Side-chain swaps in an antibody Fv against an HPt domain-containing protein

The target is an HPt domain-containing protein from the Bacteroidota/Chlorobiota group.

Target sequence: MKTPYNYKFINTEYLYGVSENNDFLKKIFSLFKEQVQTLKKELPEFLNTKNYEDLAELIHKAKSSISIFGMTEQAESLKLLEKDIRNSLNPETYKDRIFDFISDCENAVSEIKILENTLS

Starting Fv, with each chain numbered sequentially: VH: QVQLVQSGAEVKKPGSSVKVSCKASGGSWQQNRASWVRQAPGQGLEWMGRIYPVPSFTNYAQKFQGRVTITADKSTSTAYMELSSLRSEDTAVYYCARQIRLNYTRPGSYGMIVWGQGTAVTVSS VL: DIQMTQSPSSLSASVGDRVTITCRASQSVSKYLSWYQQKPGKAPKLLIYAASYLQSGVPSRFSGSGSGTDFTLTITSLQPEDFATYYCQQNLSDSLTFGQGTKVEIK

A model of the two together, with the target as the first chain:
Amino acid sequence: MKTPYNYKFINTEYLYGVSENNDFLKKIFSLFKEQVQTLKKELPEFLNTKNYEDLAELIHKAKSSISIFGMTEQAESLKLLEKDIRNSLNPETYKDRIFDFISDCENAVSEIKILENTLS
Amino acid sequence: QVQLVQSGAEVKKPGSSVKVSCKASGGSWQQNRASWVRQAPGQGLEWMGRIYPVPSFTNYAQKFQGRVTITADKSTSTAYMELSSLRSEDTAVYYCARQIRLNYTRPGSYGMIVWGQGTAVTVSS
Amino acid sequence: DIQMTQSPSSLSASVGDRVTITCRASQSVSKYLSWYQQKPGKAPKLLIYAASYLQSGVPSRFSGSGSGTDFTLTITSLQPEDFATYYCQQNLSDSLTFGQGTKVEIK
């Protein structure tokens, strides 16, 4: 007998409130996995090259995407980071905040894979 | 609870290298940072470097750049620190520690909460 | 590198005393300052993060204050278990740095 997995990054109650259609959910999961690969590549690139306009725009898009998964604390953190970047505030803090977010996304993808295995 | 278990004590000759492992037990390095900190006998704490396992990125203290390499293996939940060209002043206890974000929006909310037991490295002829 | 200087380097105090330890950064670290306690033969323990926030399980007699370059750790009523070495650490820059430590000894 398996113990139910305790989701720490995605909010399954919130997600099922968006849709209970398994095929639709699997499509959302696939799109998010692809987006995470883009974020892992482009967020560090824009940060390292100090391309703050593109960095802020990518963070803005990522905020919308994780909101679908009910990742409320991460979305609020991104909102504050986006504001700082657009106002040229606290640049010494950006790397830690971006890398924390990338790690949160990887953990969310791991949880999504677990959730997919429960859908048939 | 996550525990960090380090490899055992080592005795090394000057000029050689040491590689210390740090395995997460009861969890993984999916938490975003691992730091290495050393302490020579009777001395204070000295931060050596850290790794972000995702993306795989490292920062090193200026003192150790060129001699230290920090890596992580996500599949085994293990971080490694290798220090080369050892000298007698590298004799110390080497700790790994997991850096954790303690609050998502409050500035400066980072801390090293979980520490390994330490690995004694003695460098002598 | 940002240098962190603690004062005093050591102190002797009695149980019940108020103890104050200071930490000065060579440049502003905003609120990116942590305090650690270390007992002999043990790994350090986080006490305070973000300059002033108590880590879970840390007694309320510990408090932290400051921002920018000047920071203070206060123990309002020293207990026997508080004899240890205390370190500040900045975590703003890519190269984290500890202060040199302050040893608190029983009188």
């Amino acid at each position: 007998m398996k113990t139910p997995y305790n989701y720490k990054f995605i909010n399954t109650e919130y997600l099922y409130g968006v849709s209970e259609n398994n095929d639709f959910l699997k499509k959302i999961f696939s799109l998010f996995k692809e987006q995470v690969q883009t974020l892992k590549k482009e967020l560090p690139e824009f940060l390292n090259t100090k391309n703050y306009e593109d960095l802020a725009e990518l963070i803005h898009k990522a905020k919308s995407s994780i909101s679908i998964f009910g990742m409320t604390e991460q979305a609020e953190s991104l909102k504050l980071l986006e504001k700082d970047i657009r106002n040229s505030l606290n640049p010494e803090t950006y790397k830690d905040r971006i890398f924390d977010f990338i790690s949160d996304c990887e953990n969310a993808v791991s949880e999504i894979k677990i959730l997919e295995n429960t859908l048939s | 609870q996550v525990q960090l278990v380090q490899s055992g004590a080592e005795v090394k000759k000057p000029g050689s290298s040491v590689k210390v492992s740090c395995k997460a037990s009861g969890g993984s390095w999916q938490q975003n940072r691992a730091s290495w900190v050393r302490q020579a006998p009777g001395q204070g704490l000295e931060w050596m470097g850290r790794i972000y396992p995702v993306p795989s990125f490292t920062n090193y203290a200026q003192k150790f750049q060129g001699r230290v390499t920090i890596t992580a293996d996500k599949s085994t939940s293990t971080a490694y620190m290798e220090l080369s060209s050892l000298r007698s002043e590298d004799t110390a206890v080497y700790y790994c520690a997991r850096q954790i974000r303690l609050n998502y929006t409050r500035p400066g909310s980072y801390g090293m909460i979980v520490w390994g037991q330490g690995t004694a490295v003695t460098v002598s002829s | 590198d940002i240098q962190m200087t603690q004062s005093p380097s050591s102190l002797s105090a009695s149980v019940g005393d108020r103890v104050t330890i200071t930490c000065r950064a060579s440049q502003s670290v905003s609120k990116y300052l942590s305090w650690y306690q270390q007992k002999p033969g043990k790994a350090p323990k986080l006490l305070i993060y973000a300059a002033s926030y108590l880590q879970s399980g840390v007694p309320s007699r510990f408090s932290g204050s400051g921002s920018g370059t000047d920071f203070t750790l206060t123990i309002t009523s020293l207990q026997p278990e508080d004899f240890a070495t205390y370190y500040c650490q900045q975590n703003l820059s890519d190269s984290l740095t500890f202060g040199q430590g302050t040893k608190v000894e029983i009188k």

All structures and binding changes are predictions from a computer model, and none has been measured.

The first mutant, heavy V54K/Y104R, ranks far lower than the starting design, which serves as the reference. In the reference, heavy Val54 in CDR-H2 rests against target Glu106. Heavy Tyr104 in CDR-H3 lies along target Glu73 and Gln74, with a hydrogen bond to Gln74 and a backbone hydrogen bond to Ser77. The mutant cannot be placed reliably on the target, so its contacts are unknown, and this comparison does not separate the two swaps.

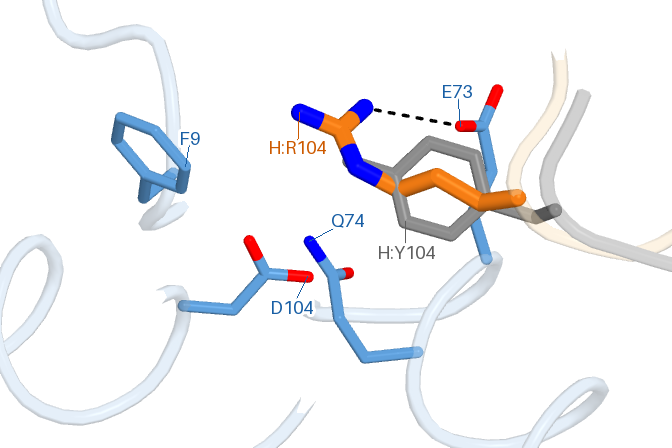
Heavy Y104R with target Phe9, Glu73, Gln74 and Asp104, showing the old side chain in gray, the new one in orange and target residues in blue. These views use one predicted model apiece and draw its polar contacts as dashes; a bond that most other predictions lack is treated as absent in the text.

Heavy N32D/R33Y gives a large predicted loss. Both positions are in CDR-H1, where Asn32 only grazes target Ser103, while Arg33 presses against target Asp96 and forms salt bridges with Asp96 and Asp100. No dependable binding mode emerges for the mutant. Together the swaps remove a positive charge and add a negative one beside an acidic surface, which probably makes the loop a poorer electrostatic match.

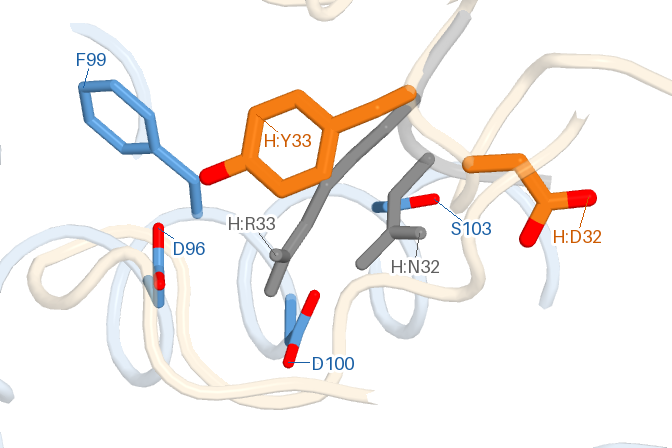
Heavy N32D/R33Y laid onto the reference pose, with target Asp96, Phe99, Asp100 and Ser103.

With heavy Y104R alone, computed binding goes down. The arginine still touches target Glu73 and makes salt bridges with Glu73 and Asp104, but the tyrosine's links to target Gln74 and Ser77 disappear. Charge pairing apparently does not make up for the ring's fit and hydrogen bonds. The loss is smaller than that of heavy V54K/Y104R, suggesting that Lys54 adds to the damage in that mutant.

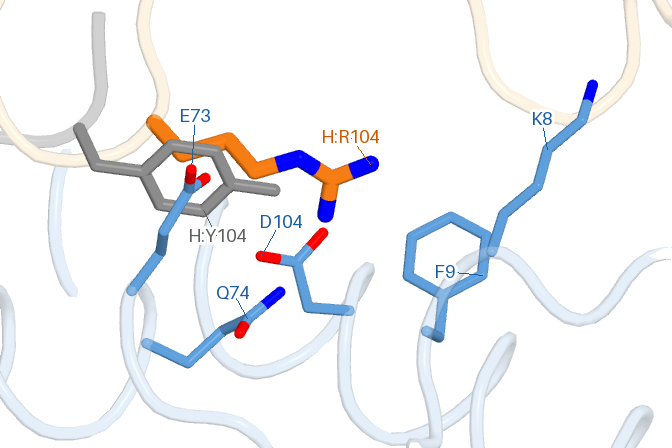
Heavy Y104R with target Lys8, Phe9, Glu73, Gln74 and Asp104.

Heavy R33Y on its own ranks far worse than the reference. Tyrosine cannot reproduce the arginine's salt bridges to target Asp96 and Asp100, and the model again finds no convincing arrangement of the complex. This swap is enough to cause a large predicted loss without heavy N32D, so Arg33 probably helps anchor the antibody on the acidic helix.

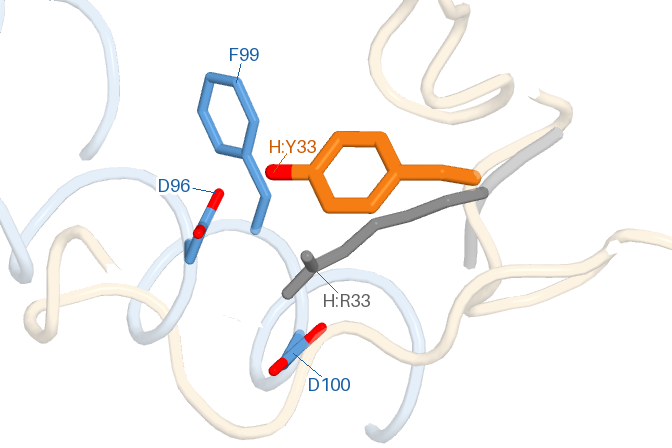
Heavy R33Y laid onto the reference pose, with target Asp96, Phe99 and Asp100.

Heavy F57W leaves computed binding essentially unchanged. Phe57 in CDR-H2 sits against target Lys95 and Phe99, whereas tryptophan contacts only Phe99. The site seems to accept a larger aromatic ring that preserves the Phe99 contact, but the extra bulk brings no evident benefit, and the reference keeps phenylalanine.

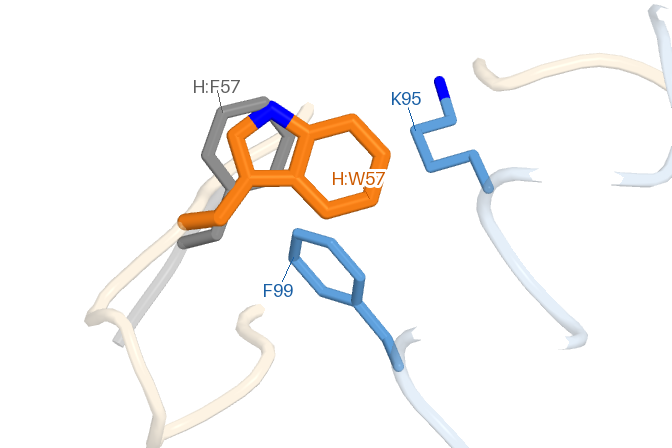
Heavy F57W with target Lys95 and Phe99.

The heavy R101K mutant underperforms in silico. Arg101 in CDR-H3 lies against target Asp100 and pairs with both Asp100 and Asp104, while lysine retains only the salt bridge to Asp100. Because the charge is conserved, the likely difference is geometry: arginine's broad guanidinium group can span carboxylates a helical turn apart more readily than lysine's compact amino group.

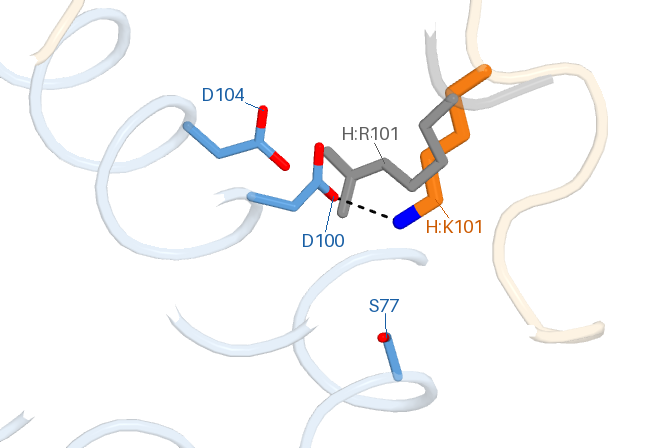
Heavy R101K with target Ser77, Asp100 and Asp104.

Light D94W ranks lower than the reference. Asp94 in CDR-L3 forms a salt bridge with target Lys95, and tryptophan replaces it with nonpolar contact to the same residue. An aromatic ring can lie along a lysine's hydrocarbon stem, but here that appears to be worth less than pairing with its charge.

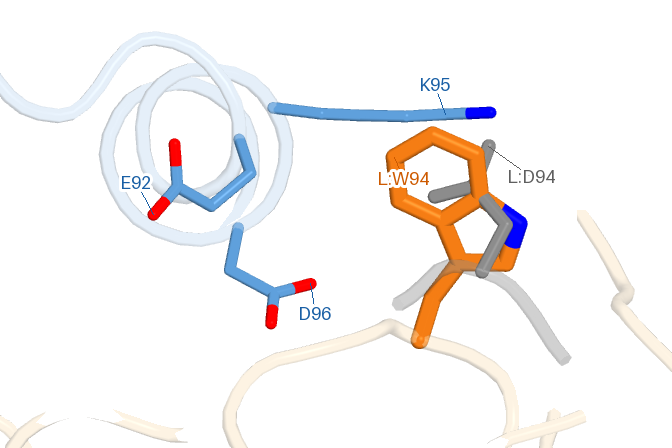
Light D94W with target Glu92, Lys95 and Asp96.

For heavy R101H/light D94R, computed binding goes down sharply. The reference residues pair with target Asp100 and Asp104 on the heavy side and with target Lys95 on the light side, but the mutant's placement is too uncertain to assign new contacts. Histidine is shorter than arginine and mostly neutral, and an arginine at light position 94 would bring like charge toward the target lysine. Either could be harmful, and their shares cannot be separated.

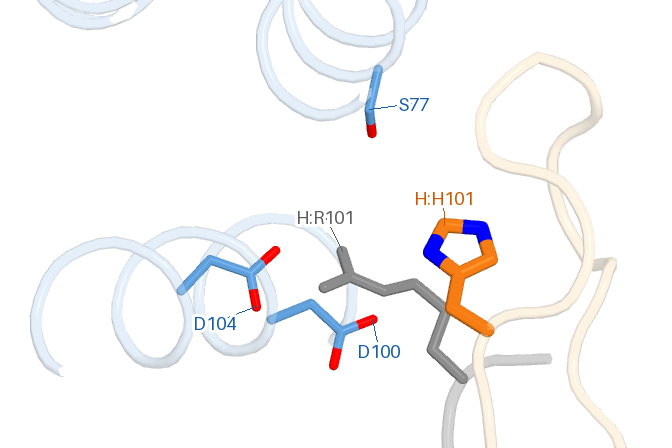
Heavy R101H with target Ser77, Asp100 and Asp104.

Heavy V54F produces a predicted loss. Where valine touches target Glu106, phenylalanine instead meets target Lys40 and Ile102. The new contacts do not by themselves explain the result, although a compact side chain may suit this part of CDR-H2 better than a projecting ring.

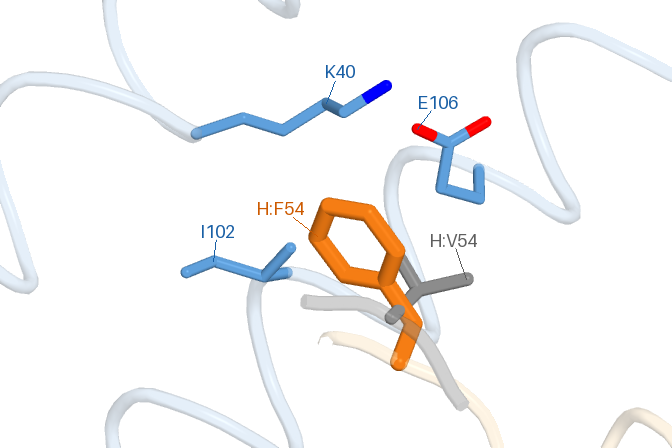
Heavy V54F with target Lys40, Ile102 and Glu106.

The neighboring swap, heavy P55I, ranks worse than the reference. Pro55 nestles against target Phe99 and Ile102, and isoleucine keeps only the Phe99 contact. Both residues are nonpolar, so proline's advantage probably lies in its shape or in the restraint its ring places on the loop backbone.

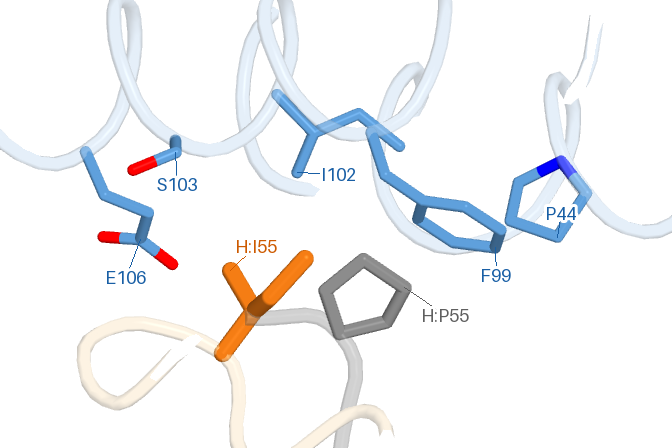
Heavy P55I with target Pro44, Phe99, Ile102, Ser103 and Glu106.

With light D94Y, computed binding goes down. Like tryptophan, tyrosine leans on target Lys95 and gives up the aspartate's salt bridge. The agreement between these aromatic swaps supports the inference that negative charge is the useful feature at this position.

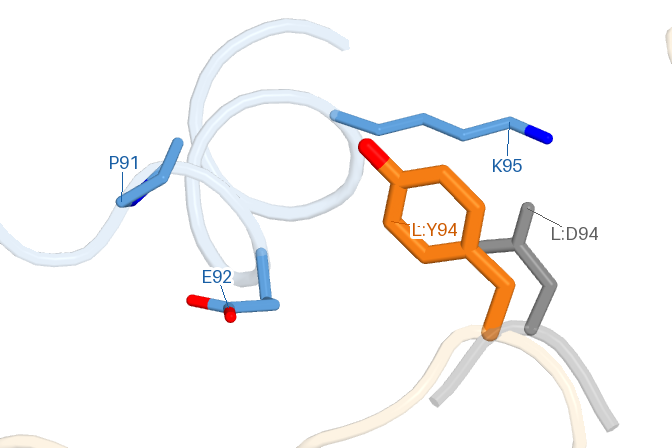
Light D94Y with target Pro91, Glu92 and Lys95.

Heavy R50Y ranks higher than the starting design and becomes the reference. Arg50 in CDR-H2 forms a salt bridge with target Asp96, whereas tyrosine hydrogen-bonds to target Lys95. Packing also increases elsewhere: heavy Tyr52 settles against target Asp96, heavy Pro55 reaches target Pro44, and heavy Tyr104 closes on target Ser77. Heavy Arg33, meanwhile, loses its salt bridge to target Asp100. One reading is that Arg50 is dispensable because Arg33 already pairs with target Asp96, and that a neutral ring sits more comfortably near target Lys95, allowing a closer fit.

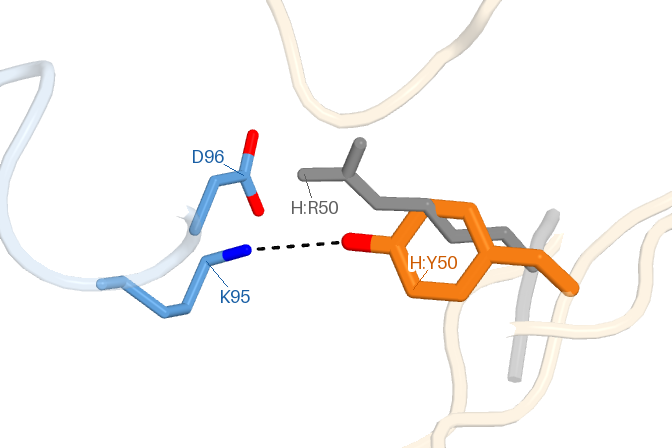
Heavy R50Y with target Lys95 and Asp96.

Made on this new reference, heavy F57L/Y110S underperforms in silico by a wide margin. Leu57 keeps contact with target Phe99 but trades Lys95 for Ile102. Tyr110 in CDR-H3 lies against target Asp100 and hydrogen-bonds to it, while the shorter serine makes no lasting contact. The antibody also shifts, so that heavy Tyr50 loses its hydrogen bond to target Lys95 and heavy Tyr52 exchanges its packing and hydrogen bond at target Asp96 for a bond to that residue's backbone. New contacts, including heavy Gln31 against target Phe9, evidently do not compensate. Neither swap can be singled out as the cause.

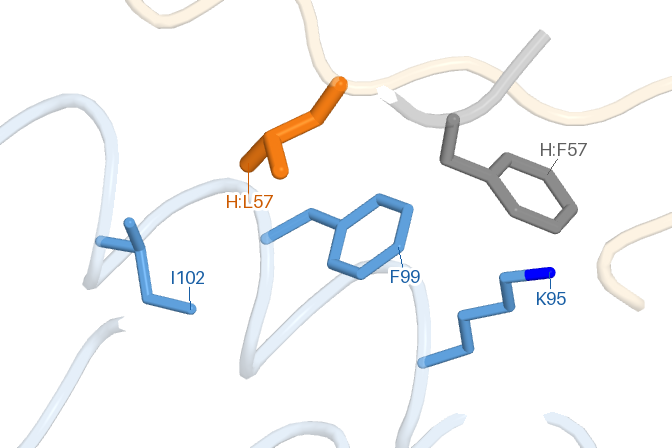
Heavy F57L with target Lys95, Phe99 and Ile102.

Heavy I100V/Y110R yields a predicted gain, and both swaps join R50Y in the reference. Heavy position 100 in CDR-H3 makes no persistent target contact as either isoleucine or valine. Heavy Arg110 replaces the tyrosine's hydrogen bond and packing at target Asp100 with a salt bridge, while heavy Arg101 gives up its own bridge to that aspartate and keeps the one to target Asp104. Giving each aspartate its own arginine plausibly improves the charge match. The swaps are tested only together, however, and valine could contribute through the shape of the loop.

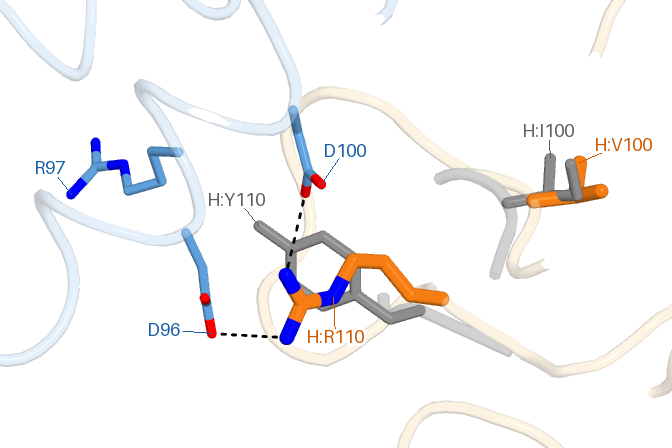
Heavy I100V/Y110R with target Asp96, Arg97 and Asp100.

Heavy F57E ranks lower than the updated reference. The phenylalanine's contacts with target Lys95 and Phe99 vanish, and glutamate finds no stable partner, although its charge complements the lysine. The antibody moves, drawing heavy Ser28 off target Lys8 and Phe9, and heavy Trp29 off Phe9. In exchange, heavy Tyr52 hydrogen-bonds to target Ser103, heavy Arg101 regains its bridge to target Asp100, and heavy Tyr104 meets target Phe9. Nonpolar contact at heavy position 57 thus appears to help hold the overall orientation.

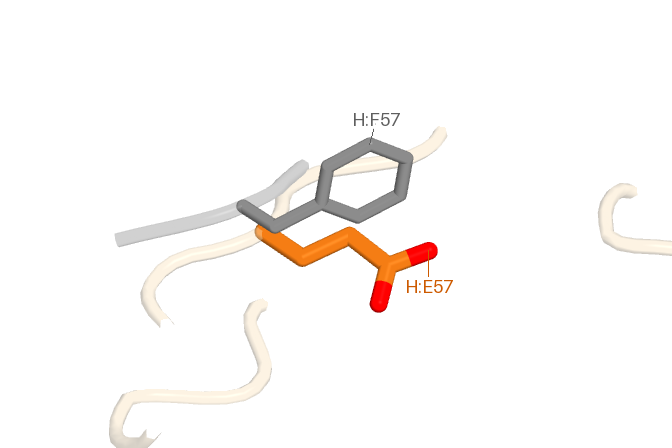
Heavy F57E, with the reference antibody laid onto the new pose and no target residue near enough to be drawn.

The best design overall carries heavy R50Y/I100V/Y110R and an unchanged light chain. It ranks far higher than the starting design, and its interface is predicted with confidence.

Final Fv: VH: QVQLVQSGAEVKKPGSSVKVSCKASGGSWQQNRASWVRQAPGQGLEWMGYIYPVPSFTNYAQKFQGRVTITADKSTSTAYMELSSLRSEDTAVYYCARQVRLNYTRPGSRGMIVWGQGTAVTVSS VL: DIQMTQSPSSLSASVGDRVTITCRASQSVSKYLSWYQQKPGKAPKLLIYAASYLQSGVPSRFSGSGSGTDFTLTITSLQPEDFATYYCQQNLSDSLTFGQGTKVEIK

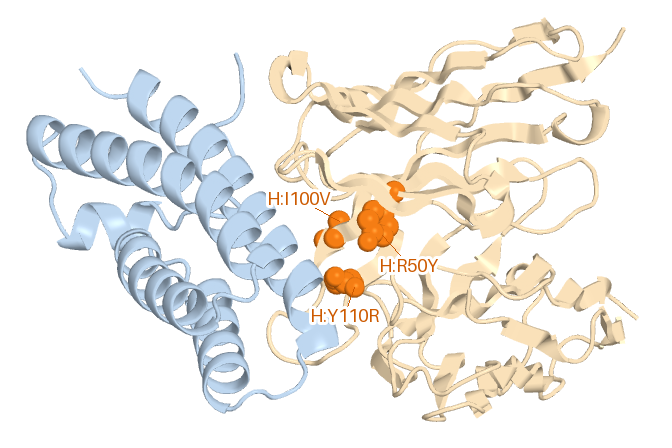
The whole final complex, with the target in pale blue, the antibody in pale orange and the side chains of heavy R50Y/I100V/Y110R as orange spheres.

Against this target, the predictions favor arginines facing the acidic stripe of Asp96, Asp100 and Asp104, which pair with heavy Arg33, Arg110 and Arg101, respectively. Single swaps support Arg33 and Arg101, whereas Arg110 is supported only together with heavy Val100. Positive charge is not preferred everywhere: target Lys95 is best served by tyrosine at heavy position 50 and aspartate at light position 94, and the target's Glu73, Gln74 and Ser77 patch favors tyrosine over arginine at heavy position 104.

Around target Phe99 and Ile102, the predictions favor a close-fitting nonpolar CDR-H2, with compact Val54, Pro55 and an aromatic ring at position 57. Heavy Ser28, Trp29, Gln31, Tyr52, Gln99, Thr105 and framework Lys74 extend the modelled interface, although no swap tests them. The changes to avoid are replacing heavy Arg33 with tyrosine, shortening heavy Arg101 even to lysine, exchanging light Asp94 for an aromatic residue, enlarging heavy position 54 or 55, and putting charge into the nonpolar part of CDR-H2.